# Fitting a nanobody to a helix and its neighbouring loops

How does a binder grip a surface that mixes opposite charges, an aromatic ring and a loop rich in glycine and proline? Charges and backbone groups need partners to replace the water they lose, while nonpolar surfaces need a close fit. This site, on a chromosome organization and biogenesis-related protein from Trichosporon asahii var. asahii, poses both problems.

Target: MADPSSSGSGPRQLPVNLFTRSDSYAIPQSTYFIPADWRRFQLSELINKVLGHGGDSGVAPVPFDFVVEGEVLRGSLENWVKRHRGDDEETAISIEYMQSVMPPTEAGRWEQEDWVSGISLQRKG

Starting nanobody: QVQLQESGGGLVQAGGSLRLSCAASGNTFSLLFMGWYRQAPGKEREFVAAIFNNGDTDYADSVKGRFTISRDNAKNTVYLQMNSLKPEDTAVYYCASTIEGYWGQGTQVTVSS

This is the structural model for those sequences.
Amino acid sequence: MADPSSSGSGPRQLPVNLFTRSDSYAIPQSTYFIPADWRRFQLSELINKVLGHGGDSGVAPVPFDFVVEGEVLRGSLENWVKRHRGDDEETAISIEYMQSVMPPTEAGRWEQEDWVSGISLQRKG
Amino acid sequence: QVQLQESGGGLVQAGGSLRLSCAASGNTFSLLFMGWYRQAPGKEREFVAAIFNNGDTDYADSVKGRFTISRDNAKNTVYLQMNSLKPEDTAVYYCASTIEGYWGQGTQVTVSS
């Protein structure tokens, strides 16, 4: 896909420095130029491709989460830039990535566990 | 090797609904990232929706709230439920496992006003 997707008015590319605290998922340190409309999915695909996951490798792709200068990425990179940098799309963006862990979706039971069992709520006061 | 086959496309009026299916052959479906992409005439292929192998999902802003992706690992199938369709949704829709390099042949969706 070396297609000039922005030949008309497509999103610009943003300079991104990707890093992780996990040695097993580290990719080469470099500035990556990422389409501004990319989201968590495309970033996860990129990291998995650089790691050589999928295809004939025998290693399944890993879902990743991303923290952009201290904030969890929930939308596109360009949404983050508009909220934090205004129109500055030239300064490199530092993004930490880490393996996704899906939390339990049983919020009611989790809250019941928090107060009734006293277990993971923990030590609050 | 995984083969992907889309179905469920067709002609529908604006405001209508369609459900696309993507049947996968192969023995590792539950481990795959799966996605839907679309390509309108004269435009580049664009991301529509995706589902990770842990069940989490992601959507393009243009379809969020109208389209829902889901997967049934027992049937090796990914679905795209498309509601509130607009003429700008007209495109060939492709199912893909892009990390694995697999693409379906596409199914045409045409939304008439």
């Amino acid at each position: 896909m070396a297609d000039p997707s922005s030949s008309g008015s497509g999103p610009r590319q943003l300079p991104v420095n990707l890093f992780t605290r996990s040695d097993s998922y580290a990719i080469p340190q470099s500035t990556y130029f990422i389409p501004a409309d990319w989201r968590r999915f495309q970033l996860s695909e990129l990291i998995n491709k650089v790691l050589g996951h999928g295809g004939d490798s025998g290693v399944a792709p890993v879902p990743f989460d991303f923290v952009v200068e201290g904030e969890v990425l929930r939308g596109s990179l360009e949404n983050w830039v508009k909220r934090h940098r205004g129109d500055d799309e030239e300064t490199a963006i530092s993004i930490e990535y880490m393996q996704s862990v899906m939390p339990p979706t049983e919020a009611g039971r989790w809250e019941q566990e928090d107060w009734v069992s006293g277990i993971s709520l923990q030590r609050k006061g | 090797q995984v083969q992907l086959q889309e179905s469920g496309g067709g002609l529908v009026q604006a405001g209508g609904s369609l459900r696309l299916s993507c049947a996968a052959s192969g023995n590792t479906f539950s481990l795959l990232f799966m996605g839907w992409y679309r390509q309108a005439p004269g435009k580049e292929r664009e991301f529509v929706a995706a589902i990770f192998n842990n069940g989490d999902t992601d959507y393009a802003d243009s379809v969020k709230g109208r389209f829902t992706i889901s997967r049934d690992n027992a049937k090796n199938t990914v679905y795209l439920q498309m509601n509130s369709l607009k003429p700008e949704d007209t495109a060939v829709y492709y199912c893909a496992s892009t990390i694995e390099g697999y693409w379906g042949q596409g199914t045409q969706v045409t939304v008439s006003s």

All structures and binding outcomes here are computed, and none has been tested experimentally. Numbering runs sequentially along each chain. Each mutant is made from, and compared with, the best design so far.

## 1. D56W

What happens when tryptophan replaces the binder's Asp56, in CDR2?

Prediction: Affinity falls sharply. Asp56 forms a salt bridge with target Arg40, whereas tryptophan lies against target Ser100, Val101 and Met102 in a shifted pose. The added nonpolar contact apparently cannot repay the lost charge pair.

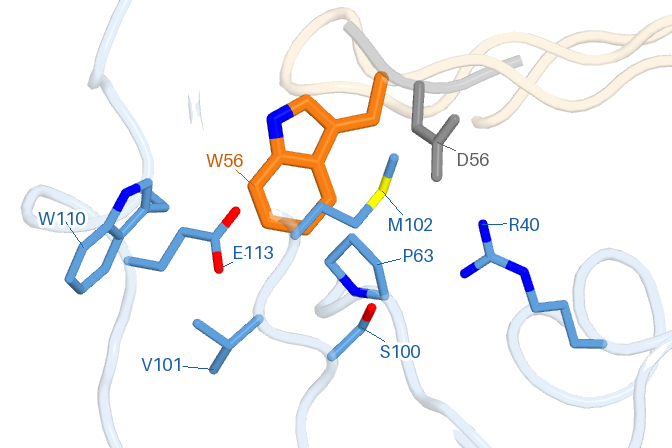
D56W near target Arg40 and Met102, with the old side chain gray, the new one orange and target residues blue. In every panel, a dashed line is a polar contact in that particular model; the text counts only contacts that most of the models share.

## 2. F52V

How does valine fare in place of CDR2's Phe52?

Prediction: The replacement severely impairs binding. The phenyl ring rests on target Arg40, Phe41 and Pro63, while the mutant yields no reliable pose. Valine is hydrophobic too, but probably too short to span these residues.

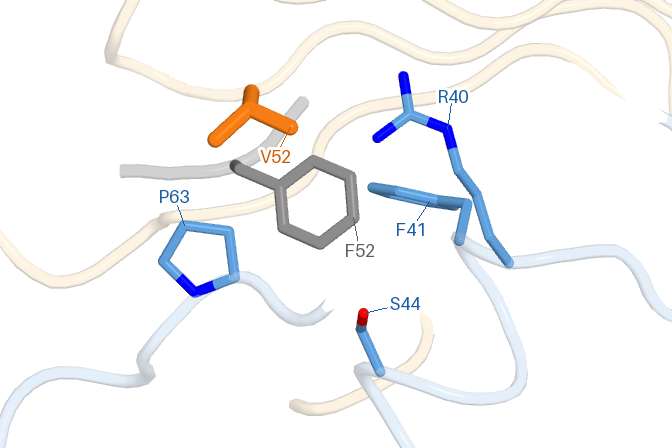
F52V with target Arg40, Phe41, Ser44 and Pro63.

## 3. I99Y

What does tyrosine do at CDR3's Ile99?

Prediction: Affinity falls. Isoleucine touches target Glu45 and Pro61. Tyrosine keeps Glu45, reaches Asn48 and Lys49, and hydrogen-bonds to the backbone of His53 and Gly54. However, it leaves Pro61, and binder Leu31 and Glu100 lose loop contacts, which may outweigh the gains.

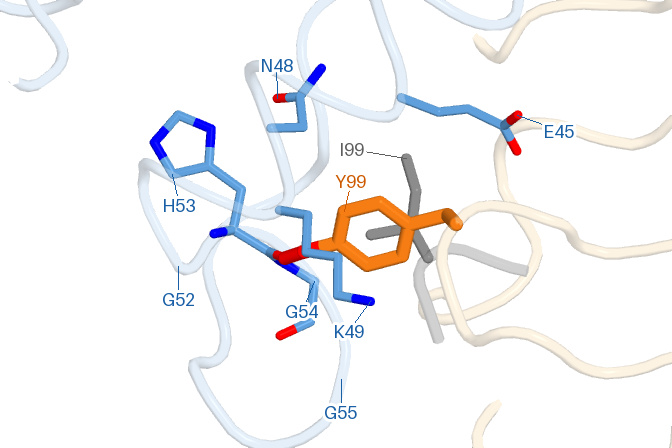
I99Y with target Glu45, Asn48, Lys49, His53 and Gly54.

## 4. T98D

What if CDR3's Thr98 becomes aspartate?

Prediction: This impairs binding. Threonine hydrogen-bonds to target Glu45, whereas aspartate puts a second negative charge beside it. Repulsion plausibly drives the accompanying shift, which takes binder Phe33 off target Pro61 and Val62.

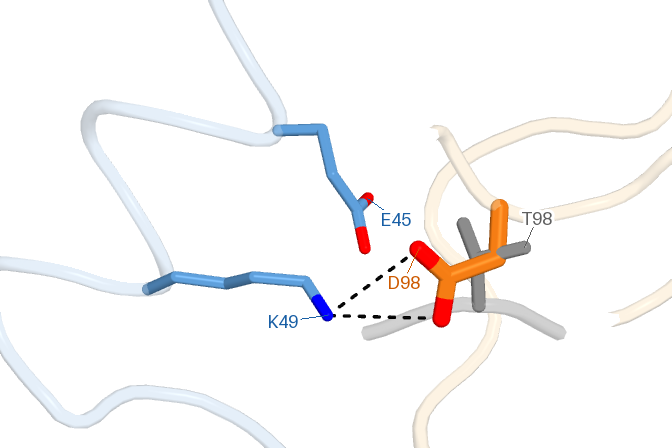
T98D with target Glu45 and Lys49.

## 5. F33L

How does leucine compare with Phe33 in CDR1?

Prediction: Affinity drops steeply. Phenylalanine bridges the target's helix, at Phe41 and Ser44, and its loop, from Pro61 to Pro63. Leucine touches Phe41, Glu45 and Pro61 but misses the rest, suggesting that the ring's breadth matters.

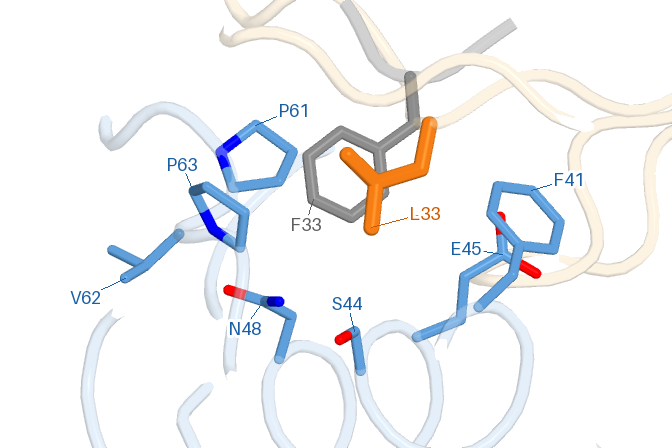
F33L with target Phe41, Ser44, Glu45 and Pro61 to Pro63.

## 6. N53D

What follows when CDR2's Asn53 trades its amide for a carboxylate?

Prediction: Binding is greatly impaired. Asparagine hydrogen-bonds to the backbone of target Pro61; aspartate finds no lasting partner, and the pose moves. Proline's backbone offers only an acceptor, so the likely need is a donor, which charged aspartate lacks.

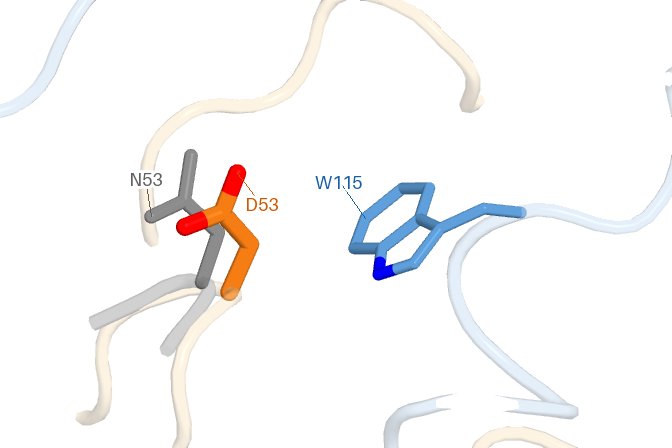
N53D near target Trp115, with the old binder laid onto the new pose.

## 7. N53Y

And tyrosine at the same position?

Prediction: Again, affinity falls a long way. In place of the bond to target Pro61, there is no dependable pose at all. Tyrosine can donate a hydrogen bond, but its long ring presumably misplaces the donor.

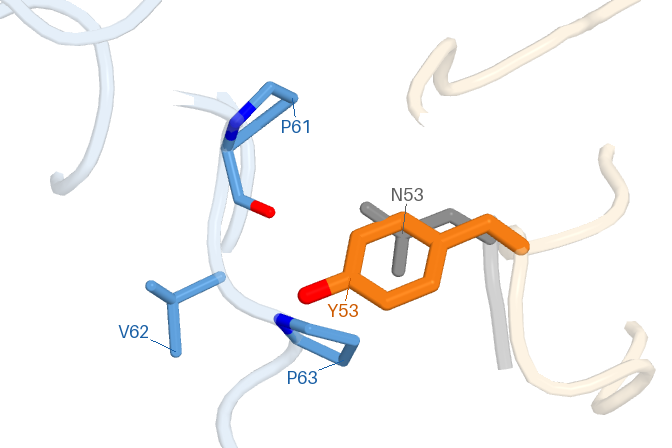
N53Y laid onto the earlier pose, with target Pro61, Val62 and Pro63.

## 8. L31W

What happens when tryptophan replaces CDR1's Leu31?

Prediction: Affinity rises. Leucine touches only target Ala60, while tryptophan extends along Gly58, Val59, Ala60 and Pro61. A flat indole probably suits this loop, whose small side chains leave the backbone accessible. Binder Asp61 also gains a hydrogen bond to target Asn79. L31W is carried forward.

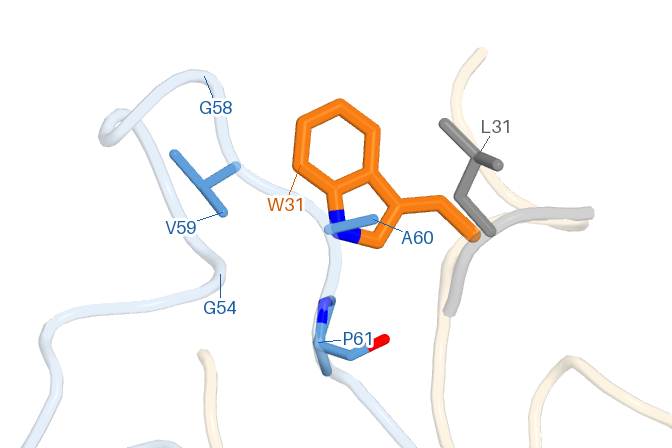
L31W with target Gly54 and Gly58 to Pro61.

## 9. T98A

How does alanine fare in place of the binder's Thr98?

Prediction: The replacement impairs binding. Alanine loses the hydrogen bond to target Glu45 and scarcely reaches it, while binder Ile99 leaves target Asn48 and Lys49. Together with T98D, this suggests that Glu45 wants a donor as well as freedom from repulsion.

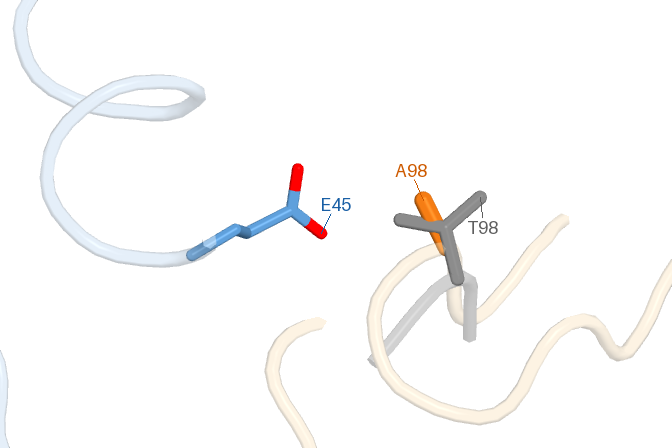
T98A with target Glu45.

## 10. F52Y

What does adding a hydroxyl to the binder's Phe52 do?

Prediction: Affinity falls sharply. Tyrosine retains packing with target Arg40, Phe41 and Pro63 and hydrogen-bonds to Arg40 and the Phe41 backbone. Yet it loses Ser44, the pose shifts, and binder Asp58 switches its salt bridge from target Arg39 to Arg40. Accommodating the hydroxyl may disturb the surrounding network.

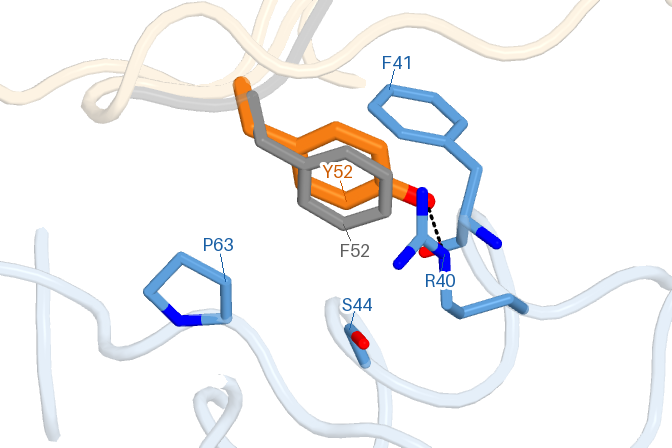
F52Y with target Arg40, Phe41, Ser44 and Pro63.

## 11. F52D

What about aspartate there, close to target Arg40?

Prediction: Binding is heavily impaired. Of the ring's target partners, aspartate keeps only Pro63, and in the shifted pose binder Asp56 loses its salt bridge to Arg40. This position seems to need nonpolar surface despite the nearby charge.

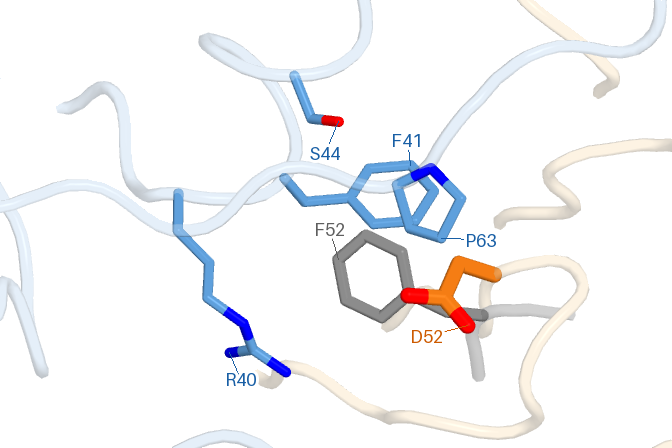
F52D with target Arg40, Phe41, Ser44 and Pro63.

## 12. A50N

What if Ala50, in CDR2, becomes asparagine?

Prediction: The result is a large fall in affinity. Alanine's methyl sits against target Phe41, while asparagine gives no trustworthy pose. A larger, polar group probably fits poorly against that ring.

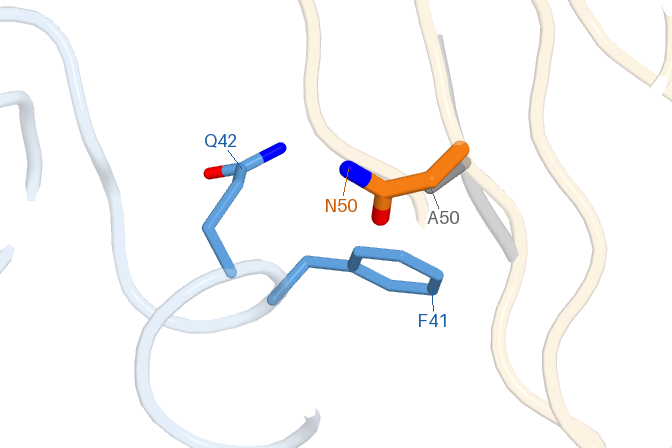
A50N with target Phe41 and Gln42.

## 13. D56Y

How does tyrosine compare with the binder's Asp56?

Prediction: It severely impairs binding. The nanobody docks differently, with tyrosine lying against target Arg40 and Met102. As with tryptophan, packing appears a poor substitute for the salt bridge to Arg40.

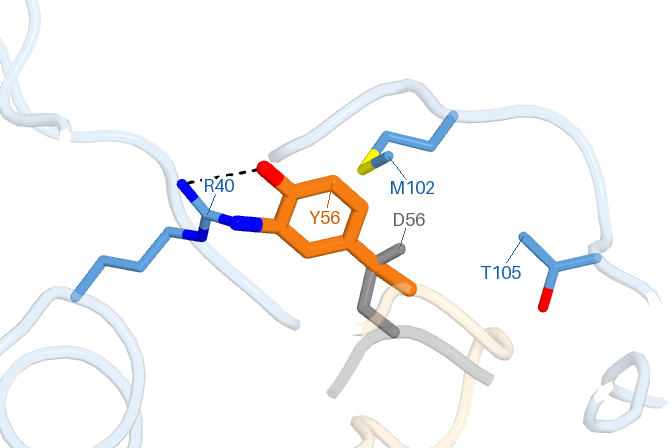
D56Y with target Arg40, Met102 and Thr105.

## 14. F52E

What does glutamate, longer than aspartate, do at the binder's Phe52?

Prediction: Affinity drops steeply. The ring's packing around target Phe41 and Pro63 gives way to an uncertain pose. Neither acid, it seems, can stand in for a flat, nonpolar side chain.

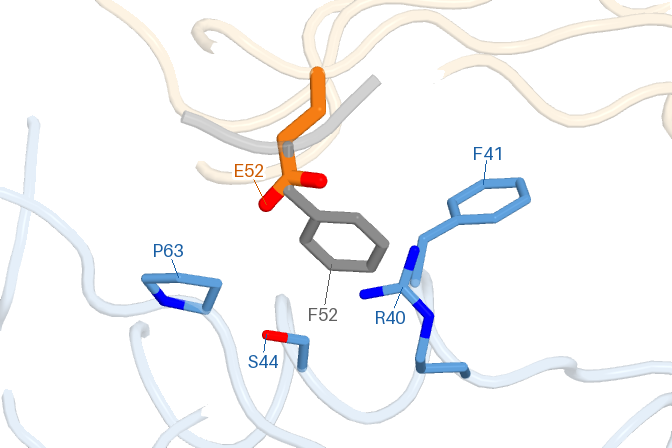
F52E with target Arg40, Phe41, Ser44 and Pro63.

## 15. E100N

What follows when asparagine replaces CDR3's Glu100?

Prediction: Binding is greatly impaired. Glutamate lies along target Gly54 and Gly55 and hydrogen-bonds to the Gly55 backbone; asparagine only grazes Gly55. Lost reach or lost charge could be responsible, and this mutant cannot separate them.

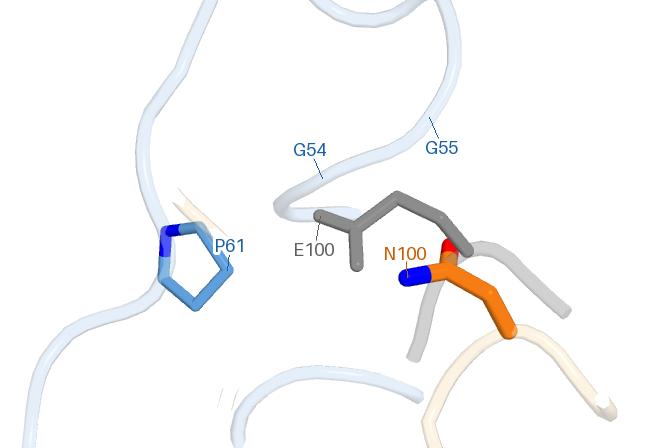
E100N with target Gly54, Gly55 and Pro61.

## 16. A50G

What if the binder's Ala50 becomes glycine?

Prediction: This improves binding. Glycine gives up most of alanine's contact with target Phe41, while binder Tyr37, in the framework, gains a hydrogen bond to target Glu45. Removing the methyl may let the surfaces settle together, consistent with asparagine crowding them. A50G is kept.

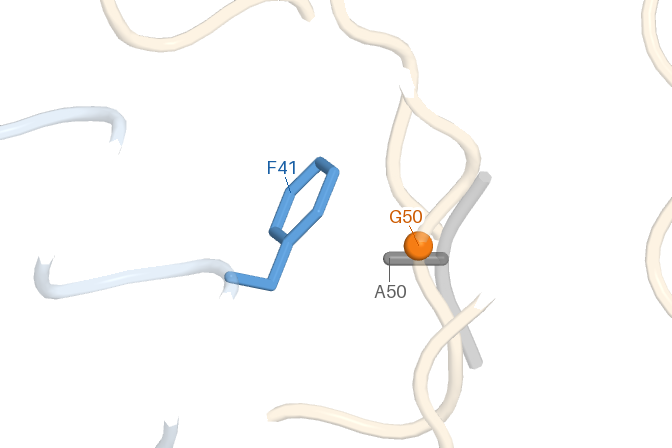
A50G with target Phe41.

## What this target wants

The best design combines L31W and A50G, and its predicted affinity is far above that of the start, with a confidently modelled interface.

Final nanobody: QVQLQESGGGLVQAGGSLRLSCAASGNTFSWLFMGWYRQAPGKEREFVAGIFNNGDTDYADSVKGRFTISRDNAKNTVYLQMNSLKPEDTAVYYCASTIEGYWGQGTQVTVSS

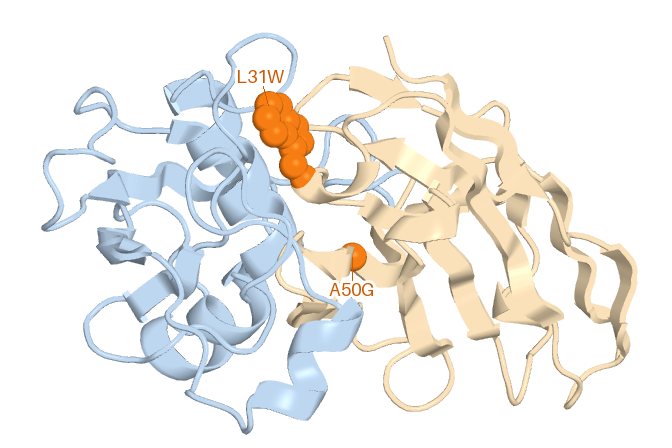
The final complex, with the target pale blue, the binder pale orange and side chains that differ from the start as orange spheres.

The predictions favor a core of binder phenylalanines at 33 and 52, covering target Phe41, Ser44 and Pro63, with glycine at 50 leaving room beside Phe41. Tryptophan suits position 31, along the target loop from Gly58 to Pro61.

Around that core, they favor aspartate at binder position 56 for target Arg40, asparagine at 53 for the Pro61 backbone, threonine at 98 for Glu45, isoleucine over tyrosine at 99, and glutamate at 100 along Gly54 and Gly55. Binder Asp58 and Asp61 pair with target Arg39, although neither is varied here.

The predictions argue against shrinking either core ring, adding polarity at 52, enlarging 50, placing an acid at 53 or 98, or trading the polar partners at 53 and 56 for aromatic bulk. New contacts offer little when they displace those already holding the interface together.